Target, a thioesterase family protein from Erysipelotrichaceae: MELYSVIYRTVEAENLAMVMKSGDLPVLATPQMIAWMEEASCKIAQTKEGYNTVGISMNVSHDAPSPLHARIRIVSHLLEVQGKIYTFEVSAYCGDTCIGKGVHKRAAVNRERFMAKLN

Starting antibody Fv, heavy (HC) and light (LC) variable domains: VH: EVQLVESGAEVVKPGASVKMSCKASGYTFTDYWMHWIKQTPGQGLEWIGAIKPGDGIFSYTQKFKVKATLTSDKSSSTAYMQLSSLTSEDSAVYFCARLFESDKNTGDYWGQGTSVTVSS VL: DIVMTQSPASLTVSLGQRATISCRASKSVIHLDENYLHWYQQRPGQPPKLLIYLASKLASGVPARFNGSGSGTDFTLNIHPVEEEDAATYYCQHAHIRDYTFGSGTKLEIK

The predicted pose of the binder on its target:
Amino acid sequence: MELYSVIYRTVEAENLAMVMKSGDLPVLATPQMIAWMEEASCKIAQTKEGYNTVGISMNVSHDAPSPLHARIRIVSHLLEVQGKIYTFEVSAYCGDTCIGKGVHKRAAVNRERFMAKLN
Amino acid sequence: EVQLVESGAEVVKPGASVKMSCKASGYTFTDYWMHWIKQTPGQGLEWIGAIKPGDGIFSYTQKFKVKATLTSDKSSSTAYMQLSSLTSEDSAVYFCARLFESDKNTGDYWGQGTSVTVSS
Amino acid sequence: DIVMTQSPASLTVSLGQRATISCRASKSVIHLDENYLHWYQQRPGQPPKLLIYLASKLASGVPARFNGSGSGTDFTLNIHPVEEEDAATYYCQHAHIRDYTFGSGTKLEIK
């Protein structure tokens, strides 16, 4: 079974490394690319009522810069669900160029129990 | 009140492609997965894949990953399936369905089926 | 991928008697303490219809003479008492996230 999520995002001023304070240049911020990869993964992280997934790791490379107004295609591919652990292959593209890729993991948690631990 | 209406029967030649439709009404089209299921005499039901309209989310079995392409049009509340490089093994009835989703605790709804006959 | 095996392939049952249909999964269908196993009924000339969800819960409008049981890998659909309208093919299905697989089907005939 192949389960994919594909989303498109355009690099806007608020997504630039210099604006997000993750670097000094007007290029797509690495943490912003990572946030989009997590967003795409969330769309295919199905659980059951009363449960949500939370991110537990993100291991990616950011392999090419992207300028303001670049159109970015983000792909998440659910590789495995083992117990409550979901493993995704994540990648991002500008045109035909892969600008970053890696592996993301999420855990299914009971919402009420998880949030109760914060109080 | 939920209805899924599929396009009419198709008779096609080997090597051709066919694109069938599934028009949905009576619910919010973008809130639910649309599934496609193949049924052949003697082989029963075979899940092909699913798409969640407008979200760019999709799934296929490995067997159908190359054979089938699922798309949707939010403005017309219509899901589509294209089958490529047709052979006699693709002759079947194809259902669209909105299946049970445990996080929404809902029933199921099926189209009437689209018959595809591949003949030389 | 998961394999869903049903037995028998067909059975004939007299009105008012019990029909028993088995479904075996090649691996556990449990995720987060729920059994993602469903049963469908398909009458001749009709699309399938959900009968039982999550192993044992009756779908809306399904009469109580249908009963699903089992957990993990082994599941049973019971129909008692069998009525004429129950003549159909019955499918089990595992349906969760990456595994959407129907069983081979069981044809029920009434004599």

The site comprised the target's N-terminal segment (M1 to V6), helix residues K43 and I44, the following loop around K48, and a strand and loop running from L78 to Y86. CDR-H2 paired backbone to backbone with the N-terminal segment, CDR-L1 and CDR-H3 met K48, and CDR-L3 lay against L78, V81 and Y86. Antibody residues carry HC or LC and are numbered sequentially along each chain; unprefixed residues are the target's.

All structures and binding effects were a model's plausible estimates, not measurements. Each candidate was compared with the incumbent, the best design up to then.

## Candidate 1

HC F58->M with LC L32->F gave a large predicted loss, and the starting design stayed. HC F58 in CDR-H2 had rested against Y4 and hydrogen-bonded to its backbone. LC L32 in CDR-L1 had touched K48, Y51 and A108. No reliable complex emerged, so neither losing one ring nor adding another could be singled out.

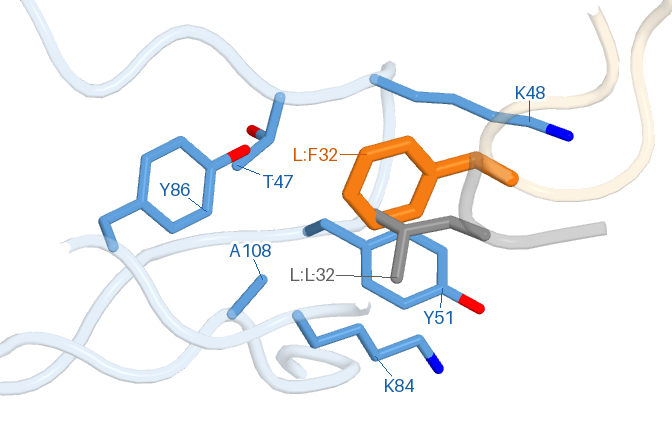
LC L32->F near K48, Y51 and A108, with the old side chain gray, the new one orange and target residues blue. Dashes in these pictures mark polar contacts in a single prediction; the discussion ignores those that don't recur across predictions.

## Candidate 2

Predicted affinity decreased sharply with HC I57->V and LC L32->S, which were discarded. HC I57 in CDR-H2 had contacted S5, K43 and I44. Valine trimmed it modestly, whereas serine removed most of the nonpolar surface at LC 32. The binding geometry became uncertain, leaving the cause unresolved.

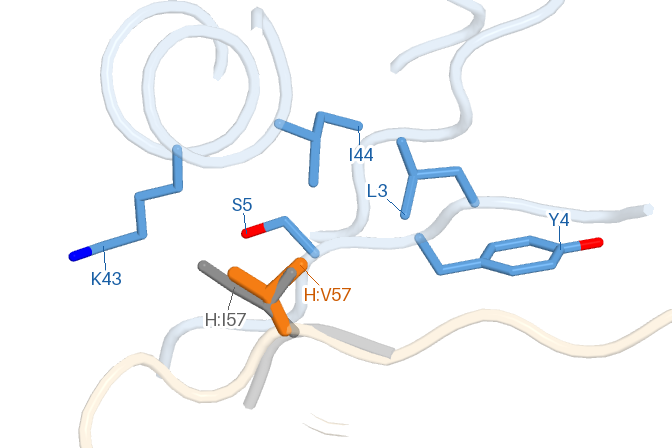
HC I57->V beside S5, K43 and I44.

## Candidate 3

HC G56->S and LC R98->L were expected to help, and this candidate became the incumbent. HC S56 kept the backbone hydrogen bond to V6 and added packing there. In CDR-L3, LC L98 gave up arginine's hydrogen bonds to the M1 and L79 backbones but lay against L78 and E80. Salt bridges also appeared between HC K65 and E2 and between LC E34 and K48. Nonpolar contact may have offset the lost bonds, though neither replacement was isolated.

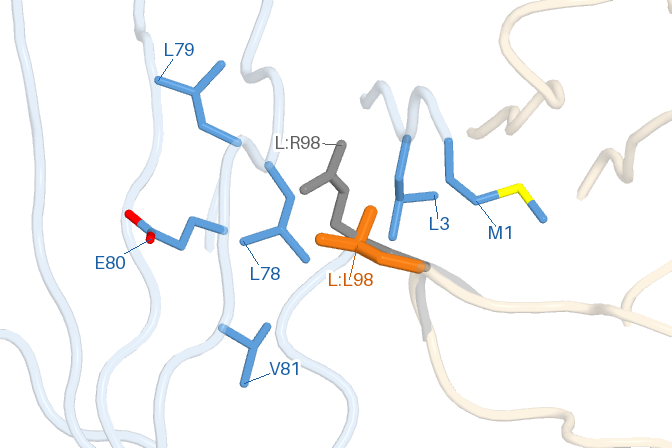
LC R98->L among M1, L78, L79 and E80.

## Candidate 4

HC D55->Y with LC L98->Q was expected to hurt badly and was dropped. HC D55 in CDR-H2 had formed a salt bridge with K43, which tyrosine could not reproduce, and glutamine put a polar amide beside L78. Either might explain why the model could not place the antibody confidently.

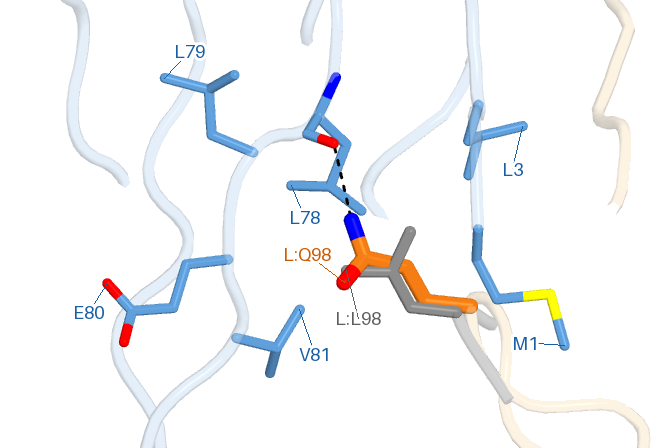
LC L98->Q near L78 and E80.

## Candidate 5

A large predicted loss followed HC D55->T and HC S59->D, leaving the incumbent unchanged. Threonine removed the charge facing K43. HC S59, also in CDR-H2, had hydrogen-bonded to the E2 backbone and touched L3, a setting that might disfavor a carboxylate. Without a dependable structure, both explanations remained tentative.

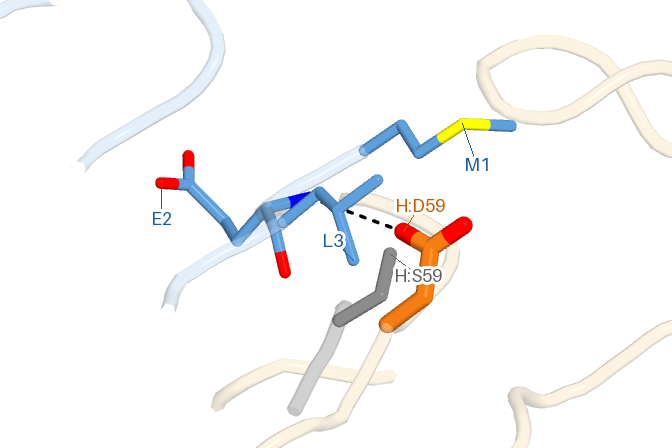
HC S59->D alongside M1, E2 and L3.

## Candidate 6

LC L32->R and LC L98->E decreased predicted affinity steeply and were not kept. The incumbent's LC L32 touched K48, Y51, K84 and A108, while LC L98 touched L78 and E80. Each replacement therefore brought like charges together. Repulsion was plausible, but no credible complex was available to show it.

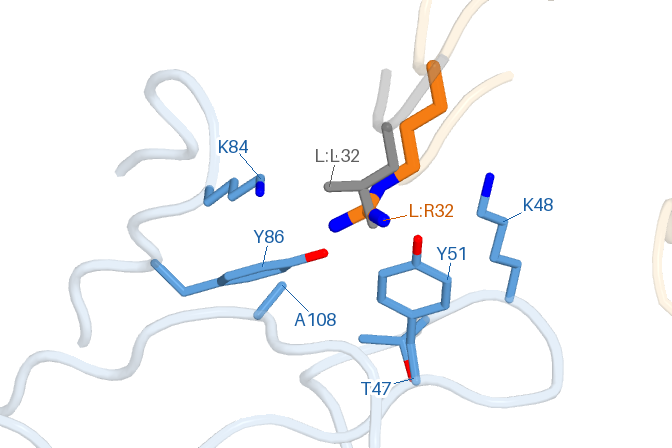
LC L32->R near K48, Y51 and K84.

## Candidate 7

LC L32->E with LC E34->K was also set aside, with a large predicted loss. Lysine reversed the charge of the CDR-L1 residue that had paired with K48. Any attraction between the new glutamate and nearby lysines apparently failed to compensate, and the docking became unreliable.

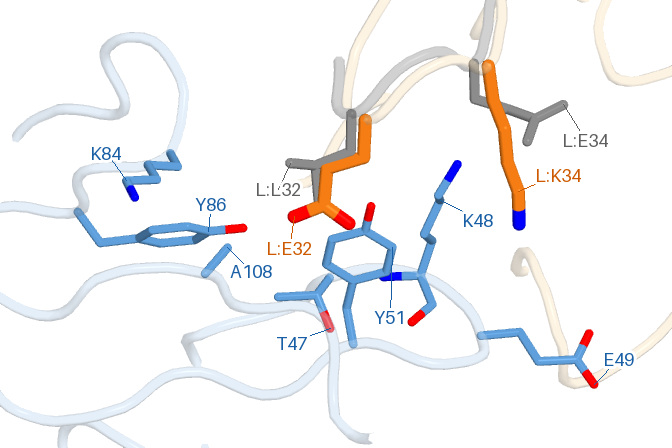
LC L32->E and LC E34->K near K48 and K84, overlaid on the earlier design's pose.

## Candidate 8

HC I57->A alone increased predicted affinity and produced a new incumbent. Where isoleucine had pressed against S5, K43 and I44, alanine only grazed Y4, S5 and I44. HC D55 gained packing against K43, while HC S56 lost its packing against V6. The smaller side chain may have relieved crowding beside the helix. This also cast suspicion on LC L32->S in candidate 2.

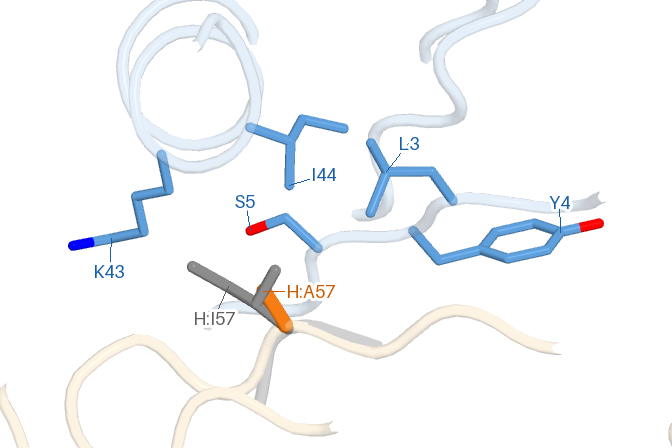
HC I57->A near Y4, S5, K43 and I44.

## Candidate 9

HC F58->S and LC Y36->F were expected to hurt, so the incumbent held. Serine preserved the backbone hydrogen bond with Y4 but lost the side-chain packing. LC 36 in CDR-L1 remained peripheral, skimming K48 and now T47. HC W33 shifted from Q46 to I44, and LC L32 reached T47. Loss of the ring against Y4 was the likelier cause, although it was not tested alone.

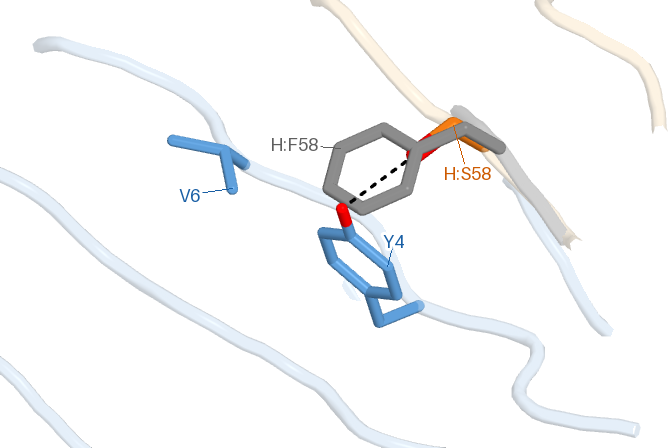
HC F58->S beside Y4 and V6.

## Candidate 10

Predicted affinity was essentially unchanged by LC L98->I with LC D99->N, and neither was adopted. Isoleucine kept contact with L3 and exchanged L78 and E80 for M1. Its CDR-L3 neighbor, LC 99, lost a faint contact with M1. LC I97 released L3 and L78, while LC H31 gained Y86. This hydrophobic patch seemed to accept more than one aliphatic shape.

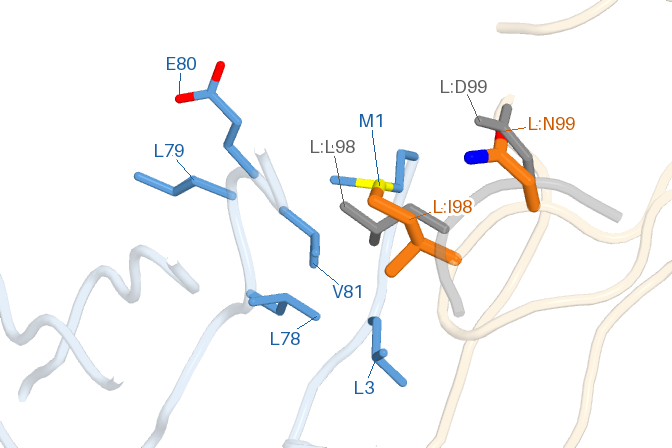
LC L98->I and LC D99->N near M1, L3 and L78.

## Candidate 11

HC W33->I with HC S59->N brought a large predicted loss and was rejected. HC W33 in CDR-H1 had spanned L3 and Q46, a reach isoleucine probably lacked. Asparagine added bulk beside E2 and L3. No trustworthy arrangement was found, and the two effects could not be separated.

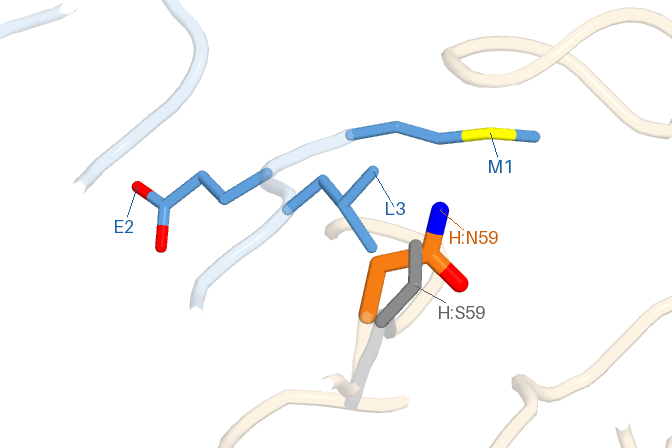
HC S59->N next to E2 and L3.

## Candidate 12

With LC L32->E and LC I97->L, predicted affinity decreased greatly, and the incumbent remained. LC I97 in CDR-L3 had nestled among L3, Q46, L78, V81 and Y86. Leucine changed the branching there, while glutamate again displaced the nonpolar side chain at LC 32. The complex was too uncertain to interpret.

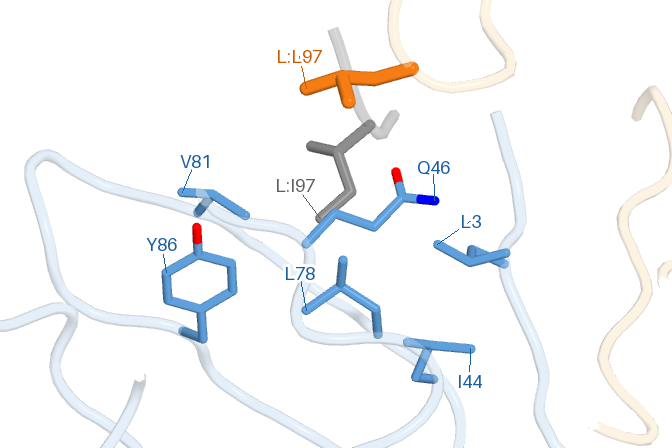
LC I97->L among L3, Q46, L78, V81 and Y86.

## Candidate 13

LC H31->L with LC I97->L gave no clear predicted gain or loss and was not carried forward. LC 31 in CDR-L1 traded a hydrogen bond to the G83 backbone for contact with Q46. LC L97 kept only V81 among its packing partners but formed a backbone hydrogen bond to Q46. LC D99 settled against M1, while HC W33, HC W47 and HC S59 each lost an interaction. That leucine was tolerated here pointed toward LC L32->E as the problem in candidate 12.

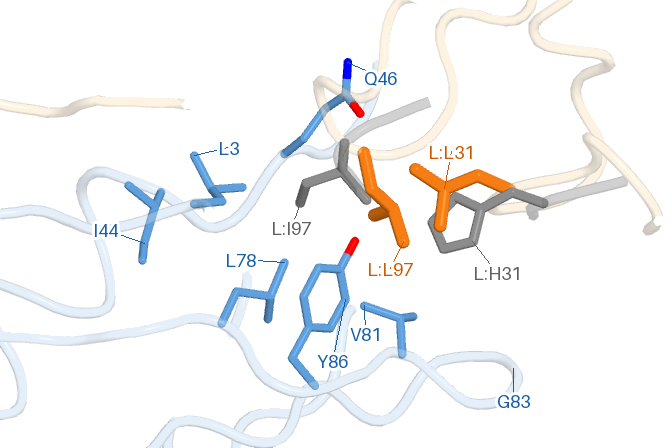
LC I97->L and LC H31->L near Q46, V81 and G83.

## Candidate 14

The reversions HC A57->I and LC L98->R were expected to hurt and were not retained. Isoleucine again met S5, K43 and I44, and arginine recovered its hydrogen bonds to the M1 and L79 backbones. HC D55 lost its packing against K43, mirroring candidate 8, and HC W33 and LC I97 also shed contacts. Renewed crowding at HC 57 could account for the result, leaving arginine's share unknown.

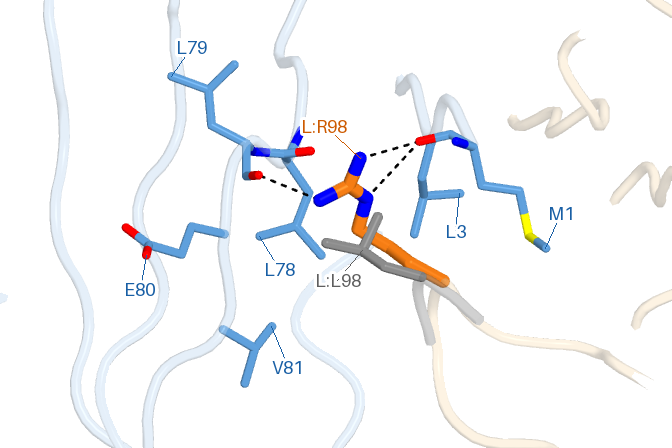
LC L98->R near M1, L78 and L79.

## Candidate 15

HC S59->A with HC D103->F gave a large predicted gain and displaced the incumbent. Alanine surrendered the hydrogen bond to the E2 backbone and only brushed E2 and L3, while LC I97 lost contact with L3. In CDR-H3, HC F103 lay against K48, as aspartate had. A ring could cover lysine's aliphatic stem more fully, but the contacts did not explain the size of the gain or assign it to either replacement.

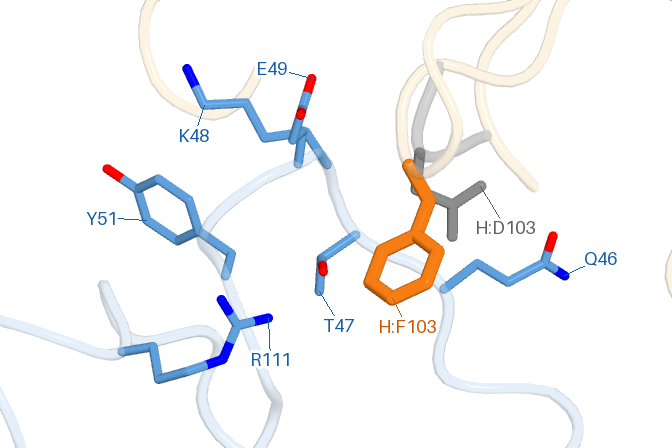
HC D103->F near Q46, K48 and Y51.

## Best design

Candidate 15 was best overall, with a confidently modelled interface and predicted affinity far above that of the start. It carried HC G56->S, HC I57->A, HC S59->A, HC D103->F and LC R98->L.

Final sequence: VH: EVQLVESGAEVVKPGASVKMSCKASGYTFTDYWMHWIKQTPGQGLEWIGAIKPGDSAFAYTQKFKVKATLTSDKSSSTAYMQLSSLTSEDSAVYFCARLFESFKNTGDYWGQGTSVTVSS VL: DIVMTQSPASLTVSLGQRATISCRASKSVIHLDENYLHWYQQRPGQPPKLLIYLASKLASGVPARFNGSGSGTDFTLNIHPVEEEDAATYYCQHAHILDYTFGSGTKLEIK

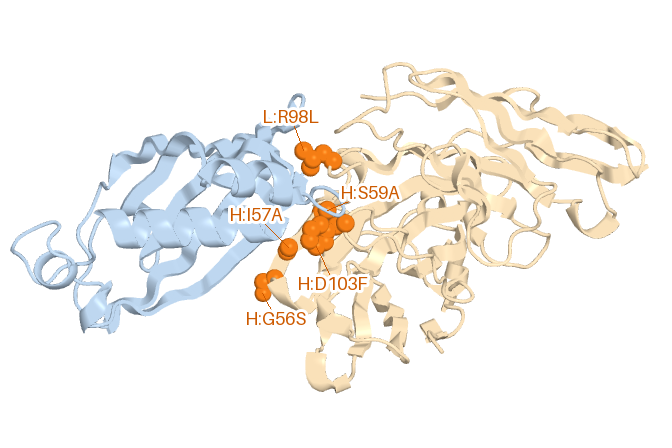
The final complex, with the target pale blue, the antibody pale orange and side chains differing from the start as orange spheres.

## What the predictions favored

Along the target's N-terminal segment, the predictions favored backbone pairing of HC 56, 58 and 60 with V6, Y4 and E2. The accompanying side chains were aromatic at HC 58 against Y4, tryptophan at HC 33 and 47 against L3 and M1, and small at HC 56, 57 and 59. Only the preference for alanine over isoleucine at HC 57 was established by a single replacement.

Around the target's lysines, the favored design combined charge pairing with nonpolar cover: HC D55 faced K43, while LC E34, LC L32 and HC F103 surrounded K48. The patch formed by L78, V81 and Y86 suited aliphatic residues at LC 97 and 98, with some freedom of shape.

The predictions argued against replacing LC L32, removing the acids at HC 55 or LC 34, losing the rings at HC 33 or 58, enlarging HC 57 or 59, and placing polar residues at LC 98. Apart from HC 57, these cautions rested on paired replacements and applied less certainly to each position alone.